Designing a minibinder against Immunity protein 70

The target, Immunity protein 70: MAVGFSVDIFFYEAGHPDFLHSFFSTISYHTEPEGWGTKYPLLMQDLYFKKLNWKDAPEALRNVEEIRGVLNKLSPSEVVWDIENVSKQPPWKDKIPNKITSLANYHMIQGTIFLDLLKHALEKSAEYKVDVIIEKLGR

The starting binder, 70 residues: QSEEEEEEEEEEFELAQQYLEQVMELLEEGNEEAVEKLLEQMKKKFKGNESAMISLRRVRRKLEEQRQQQ

Predicted complex (target, then binder):
Amino acid sequence: MAVGFSVDIFFYEAGHPDFLHSFFSTISYHTEPEGWGTKYPLLMQDLYFKKLNWKDAPEALRNVEEIRGVLNKLSPSEVVWDIENVSKQPPWKDKIPNKITSLANYHMIQGTIFLDLLKHALEKSAEYKVDVIIEKLGR
Amino acid sequence: QSEEEEEEEEEEFELAQQYLEQVMELLEEGNEEAVEKLLEQMKKKFKGNESAMISLRRVRRKLEEQRQQQ
Repeated sequence: MAVGFSVDIFFYEAGHPDFLHSFFSTISYHTEPEGWGTKYPLLMQDLYFKKLNWKDAPEALRNVEEIRGVLNKLSPSEVVWDIENVSKQPPWKDKIPNKITSLANYHMIQGTIFLDLLKHALEKSAEYKVDVIIEKLGR
Repeated sequence: QSEEEEEEEEEEFELAQQYLEQVMELLEEGNEEAVEKLLEQMKKKFKGNESAMISLRRVRRKLEEQRQQQ
């Protein structure tokens, strides 16, 4: 079962739902000290739980770049697998590849980091004026 | 996964994006024949790429819907 960011015909696969949740958990834990969605509601509320209006994609792109800057200064060891259970460890915690140098590139699939998958989806959303949704695709 | 394999996967990702952008342009122009030809090229070139195949199926659905509206 794969999840990903959908924009009309474009689909940006992010893999397993738990891994995508880890991506959002890591963002929220390290950038939202007041709680989930309090600083980046477009990503953490609109996109994560509902949909992102295409008119908000330019602001969401600015959010992504700000988040990249923060995560790029943090060690991969600071990944948060599940913000609702911060002590939970990733299944591979002792086997981080050398190429993963920060939280900004910790989450990736097939050579593309999740921040760039999201960036591409937001760019297409603004370009084609189509909302972004997270879809679970098994068919 | 080796660095070379990841570079190849990233290159394939970018190439698939370029094909899909061309498809969108042709759809907007109403050139269904060119869209069909491009989809056949994509089907062969990106065989086994799940994201590309999902996008290809979405384009075919759009074409079918456009034909039913005429």

The site combined target strand and loop residues, notably D8 through E13, E135 and L137, with a helical face bearing H120, K124 and Y128. The binder's helix 1 ran from target K99 across Y12 and F10 to Y128, while its helix 3 lay along target D8 to E13. All structures and binding effects here were computed, not measured. Each step changed the best binder so far, the parent.

Step 1. Upon E6->R, the complex was predicted to form about as readily. Binder E6, in helix 1, had made a salt bridge with target K99, and arginine still lay against that lysine despite the like charge. The bridge apparently contributed little, and the parent stayed.

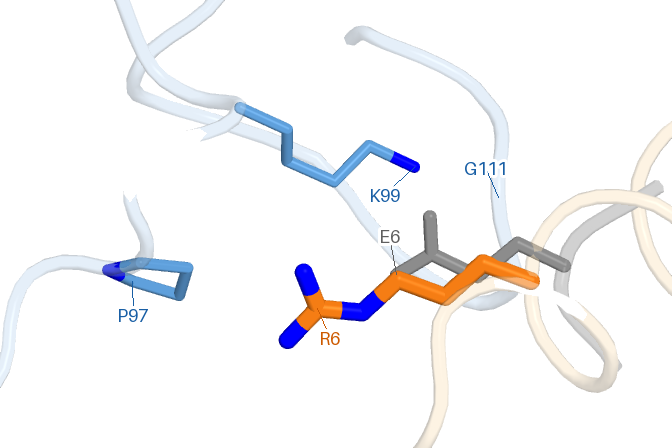
E6->R near target P97, K99 and G111, with the old side chain gray, the new one orange and target residues blue. Throughout, dashed lines are the polar contacts of just the one model drawn; the text goes by what most predictions agree on, which may be fewer bonds.

Step 2. With F13->Y and R58->E, predicted affinity fell, and no reliable pose emerged. Binder F13 had packed against target Y12, L117 and H120. Binder R58 had hydrogen-bonded to target S6 and the D8 and F10 backbone, and paired with E135. Glutamate might repel E135, but neither change was tested alone.

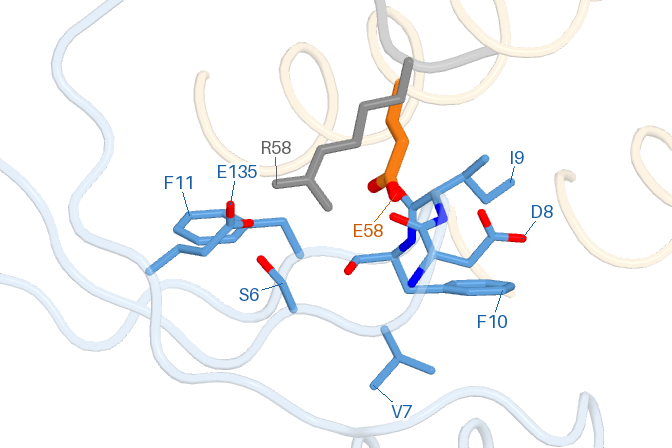
R58->E, laid onto the parent's pose, near target S6, D8, F10 and E135.

Step 3. S55->Y with R58->I severely impaired predicted binding, leaving the placement uncertain. Binder S55, in helix 3, had hydrogen-bonded to the backbone of target I9. A tyrosine ring may not fit so close to the main chain, although the simultaneous loss of arginine confounded that reading.

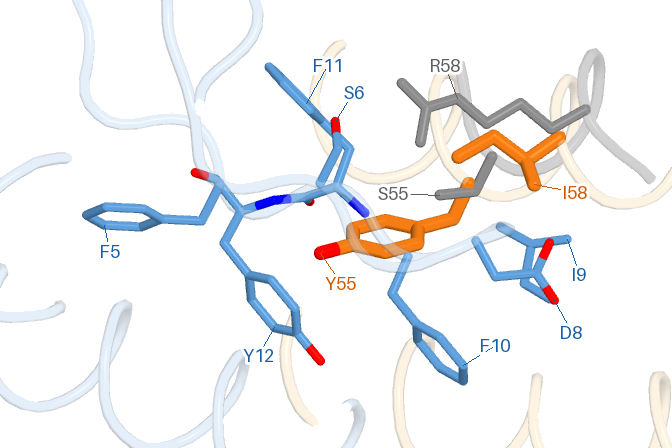
R58->I and S55->Y, laid onto the parent's pose, near target D8, I9, F10 and F11.

Step 4. What E21->Y and E28->D did, basically, was reduce predicted binding. In helix 1, E21 had formed a salt bridge with target K124, while E28 only grazed target Y128. Losing the charge pair was a plausible cost, but there was no trustworthy pose to confirm it.

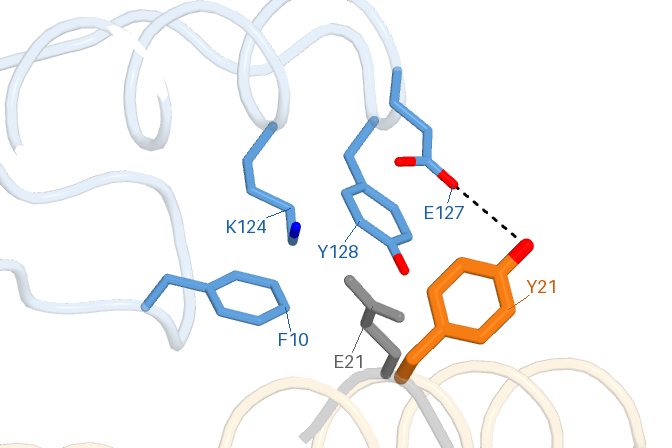
E21->Y near target F10, K124, E127 and Y128.

Step 5. R58->L gave a binder predicted to bind about as strongly as the parent, which was retained. Leucine gave up arginine's hydrogen bonds and salt bridge but packed against target I9 and L137. Binder V23 also reached target I9, and binder R57 bonded to the target G138 backbone. These gains may have offset the losses, so arginine's polar network looked dispensable.

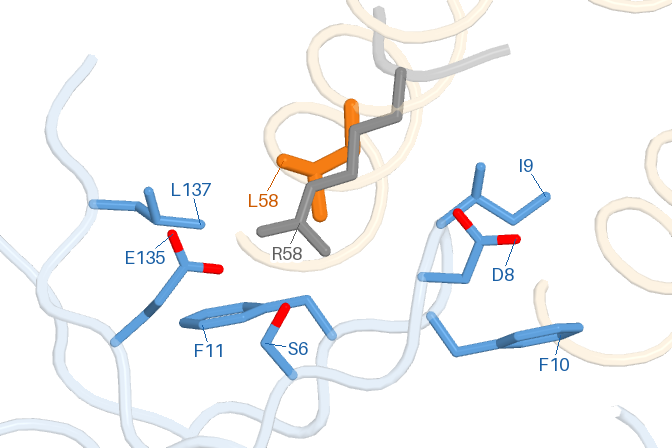
R58->L near target S6, I9, E135 and L137.

Step 6. I'd call F13->L, L20->H and I54->R a heavy loss for predicted binding. Binder L20 had covered target I9 and F10, and binder I54 had rested on target F11 and L137. Polar side chains probably suited these greasy patches poorly. With no dependable pose, the effect of shrinking binder F13 could not be separated out.

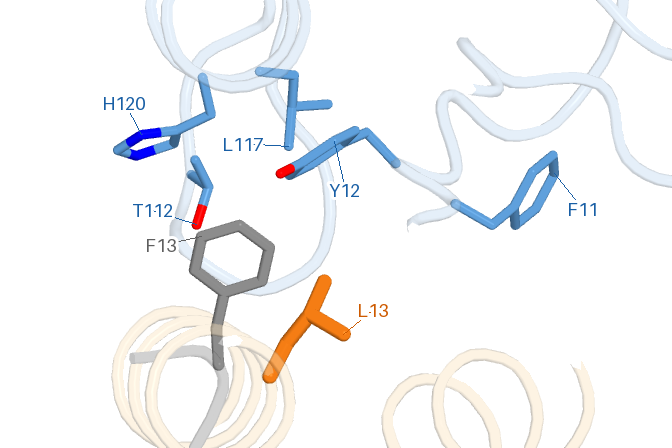
F13->L, laid onto the parent's pose, near target Y12, T112, L117 and H120.

Step 7. Upon F13->T and S55->I, the complex was predicted to form far less readily, and its geometry was unresolved. Threonine offered less surface to target Y12 and H120. Isoleucine replaced the hydroxyl facing the target I9 backbone with branched bulk. Either could have hurt.

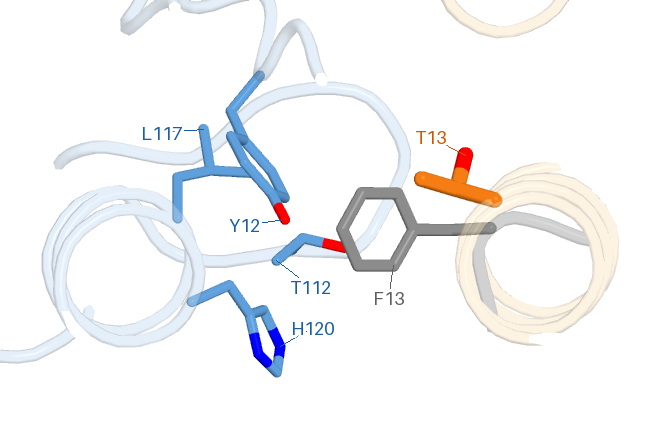
F13->T, laid onto the parent's pose, near target Y12, T112, L117 and H120.

Step 8. Carrying Q17->F and L20->I, the binder fell in expected affinity and had no convincing pose. Binder Q17 had both packed against and hydrogen-bonded to target Y12, and phenylalanine could not keep that bond. Isoleucine's branching may also have fitted target I9 and F10 less well.

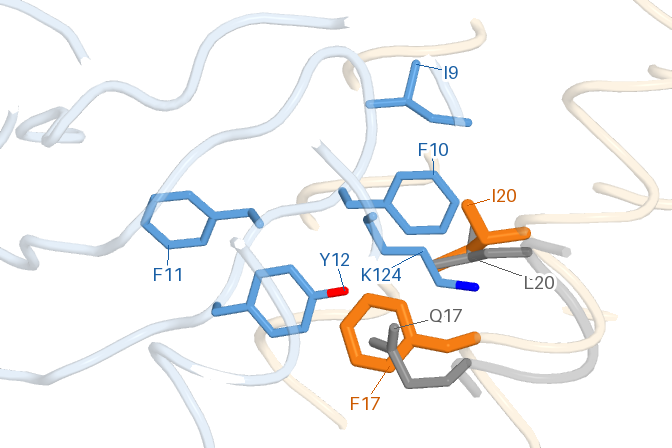
Q17->F and L20->I near target I9, F10 and Y12.

Step 9. Together, E6->Q, R57->Q and V59->Y greatly weakened modelled binding, with no credible docking. Binder position 6 had already tolerated charge reversal, and R57 had no steady contact in the parent. Suspicion therefore fell on tyrosine, which may have been too large where binder V59 met target I9.

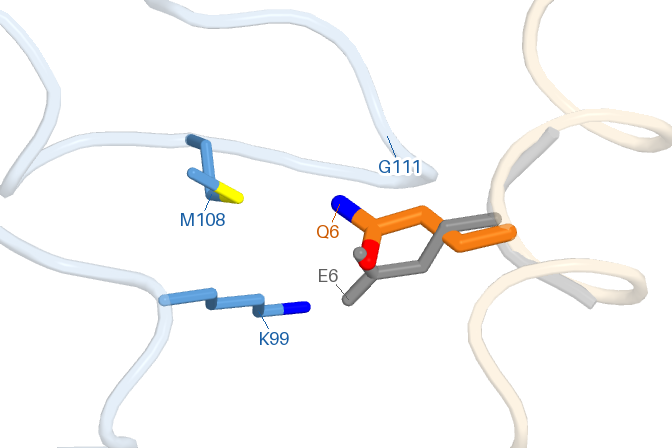
E6->Q, laid onto the parent's pose, near target K99, M108 and G111.

Step 10. The net effect of E9->Y, V23->F and M24->R was to reduce predicted binding. Binder E9 had touched target Q110, V23 had lacked a regular partner, and M24 had packed against target I9, F10 and Y128. Placing a charge in that hydrophobic cluster could have been costly, though the pose was too uncertain to tell.

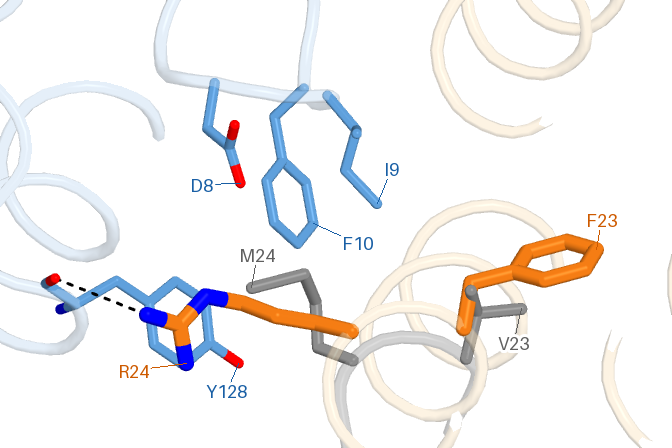
M24->R and V23->F near target D8, I9, F10 and Y128.

Step 11. With I54->V and R58->K, the binder was predicted to bind more strongly, and it became the parent. Valine still covered target F11 and L137. Lysine kept the contacts with target S6, I9 and E135 but dropped arginine's backbone bonds. Binder S51 and S55 gained hydrogen bonds to the backbone of target E13 and F11, respectively. Perhaps the smaller pair let helix 3 seat better.

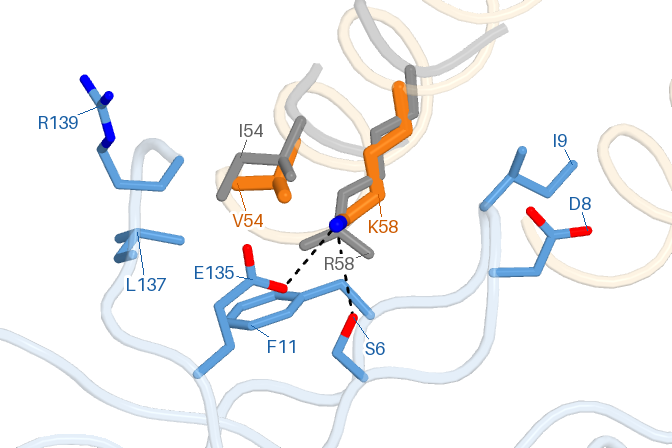
R58->K and I54->V near target S6, I9, F11, E135 and L137.

Step 12. I'd call E50->F a big winner for predicted binding, and it was carried forward. The helix 3 glutamate had only brushed target E13 and L137, whereas phenylalanine packed against both, plus target A2, F11 and R139. The ring most likely covered an underused hydrophobic patch while removing an acid from beside target E13.

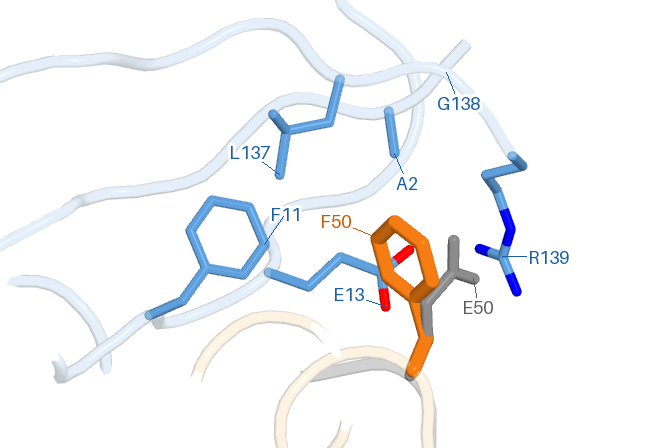
E50->F near target A2, F11, E13, L137 and R139.

Step 13. Upon F13->W, F50->Y and K62->L, the complex was predicted to form much less readily. Tryptophan kept the packing on target Y12 and H120, and tyrosine kept the ring's partners except target R139. Leucine lost binder K62's salt bridge to target D8 and hardly reached the surface. That was the clearest chemical loss, but the contacts did not establish which change was responsible.

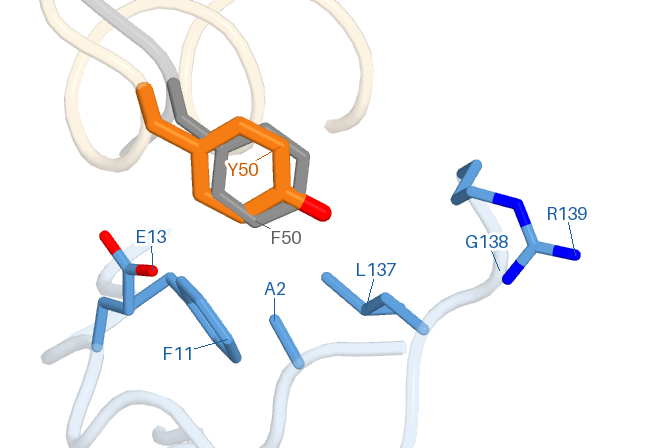
F50->Y near target A2, F11, E13, L137 and R139.

Step 14. With S55->T alone, expected affinity dropped steeply. Threonine kept the bond to the target I9 backbone and packed against that residue, but lost the bond to target F11. In helix 1, L20 lost contact with target I9, and E21 with target F10. The extra methyl seemed to crowd a tight spot, consistent with the larger replacements in steps 3 and 7.

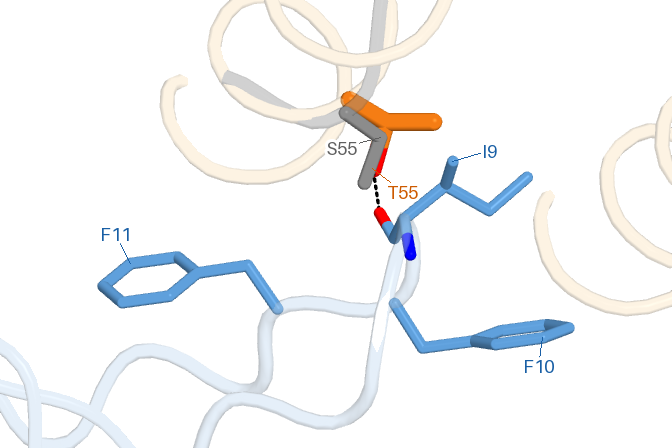
S55->T near target I9, F10 and F11.

Step 15. E6->D, F13->L and V59->I improved predicted binding, and all were kept. Aspartate preserved the bridge to target K99 and added packing on G111. Leucine traded target Y12 and H120 for T112, and isoleucine stayed on target I9. Yet binder S55 lost its bond to target F11, and binder E10 came near the like-charged target D116, so the contacts did not readily explain the gain. F13->L had also appeared in step 6, suggesting that its companions caused that loss.

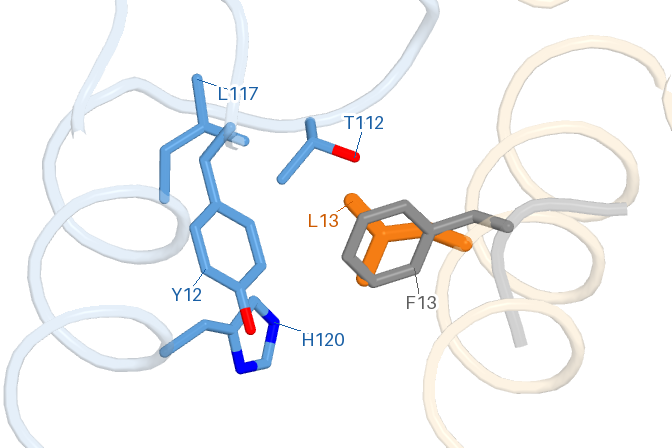
F13->L near target Y12, T112, L117 and H120.

Step 16. What E9->Y, E21->D and S51->N did was sharply reduce predicted binding. Tyrosine hydrogen-bonded to target Q110 but lost glutamate's bond to the G111 backbone. Aspartate kept the bridge to target K124 and bonded to Y128, but no longer packed on F10. Asparagine lost serine's bonds to the target F11 and E13 backbone. The binder shifted, possibly because these close contacts had held it in register.

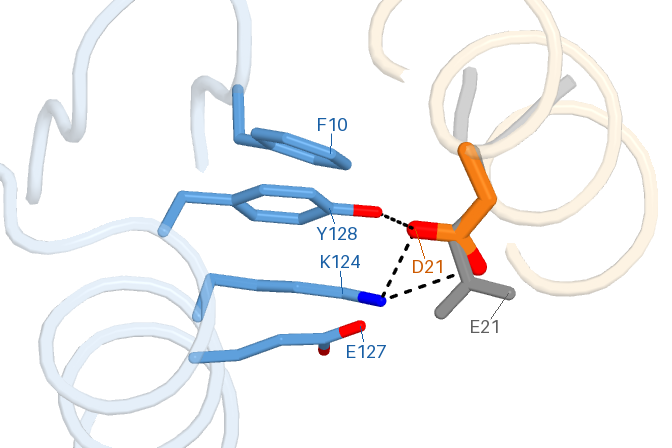
E21->D near target F10, K124, E127 and Y128.

Step 17. The binder with Q17->A and L20->G was predicted to bind far more weakly, with no well-defined pose. The changes stripped away the side chains that had engaged target Y12, I9 and F10, and glycine may also have loosened helix 1.

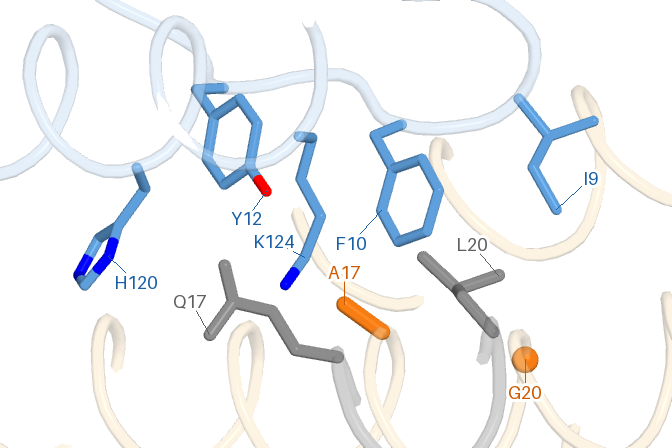
Q17->A and L20->G, laid onto the parent's pose, near target I9, F10 and Y12.

The best design came from step 15 and carried E6->D, F13->L, E50->F, I54->V, R58->K and V59->I. It was predicted to bind far better than the start, with a confidently modelled interface.

Its sequence: QSEEEDEEEEEELELAQQYLEQVMELLEEGNEEAVEKLLEQMKKKFKGNFSAMVSLRKIRRKLEEQRQQQ

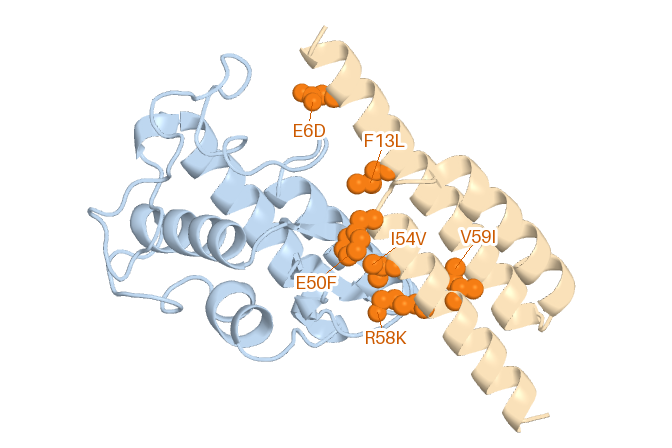
The final complex, with the target pale blue, the binder pale orange and side chains that differ from the start as orange spheres.

For this target, the predictions favored hydrophobic cover on two neighboring patches. Binder L20, V23, M24 and I59 gathered around target I9 and F10, while binder F50 and V54 covered the patch around target F11 and L137. Phenylalanine at 50 was the one gain traced to a single change. Between the patches, small serines at binder 51 and 55 bonded to the target backbone.

The favored polar partners were binder Q17 for target Y12, E21 for K124, K58 for E135 and K62 for D8, although position 58 also accepted leucine. Binder position 6 tolerated either charge, and 13 did not need a ring. The firmest warning was against enlarging S55, even by a methyl. On evidence from combined changes only, the predictions also discouraged polar or charged side chains at binder 20, 24 and 54, an acid at 58, a large ring at 59, and trimming Q17 and L20.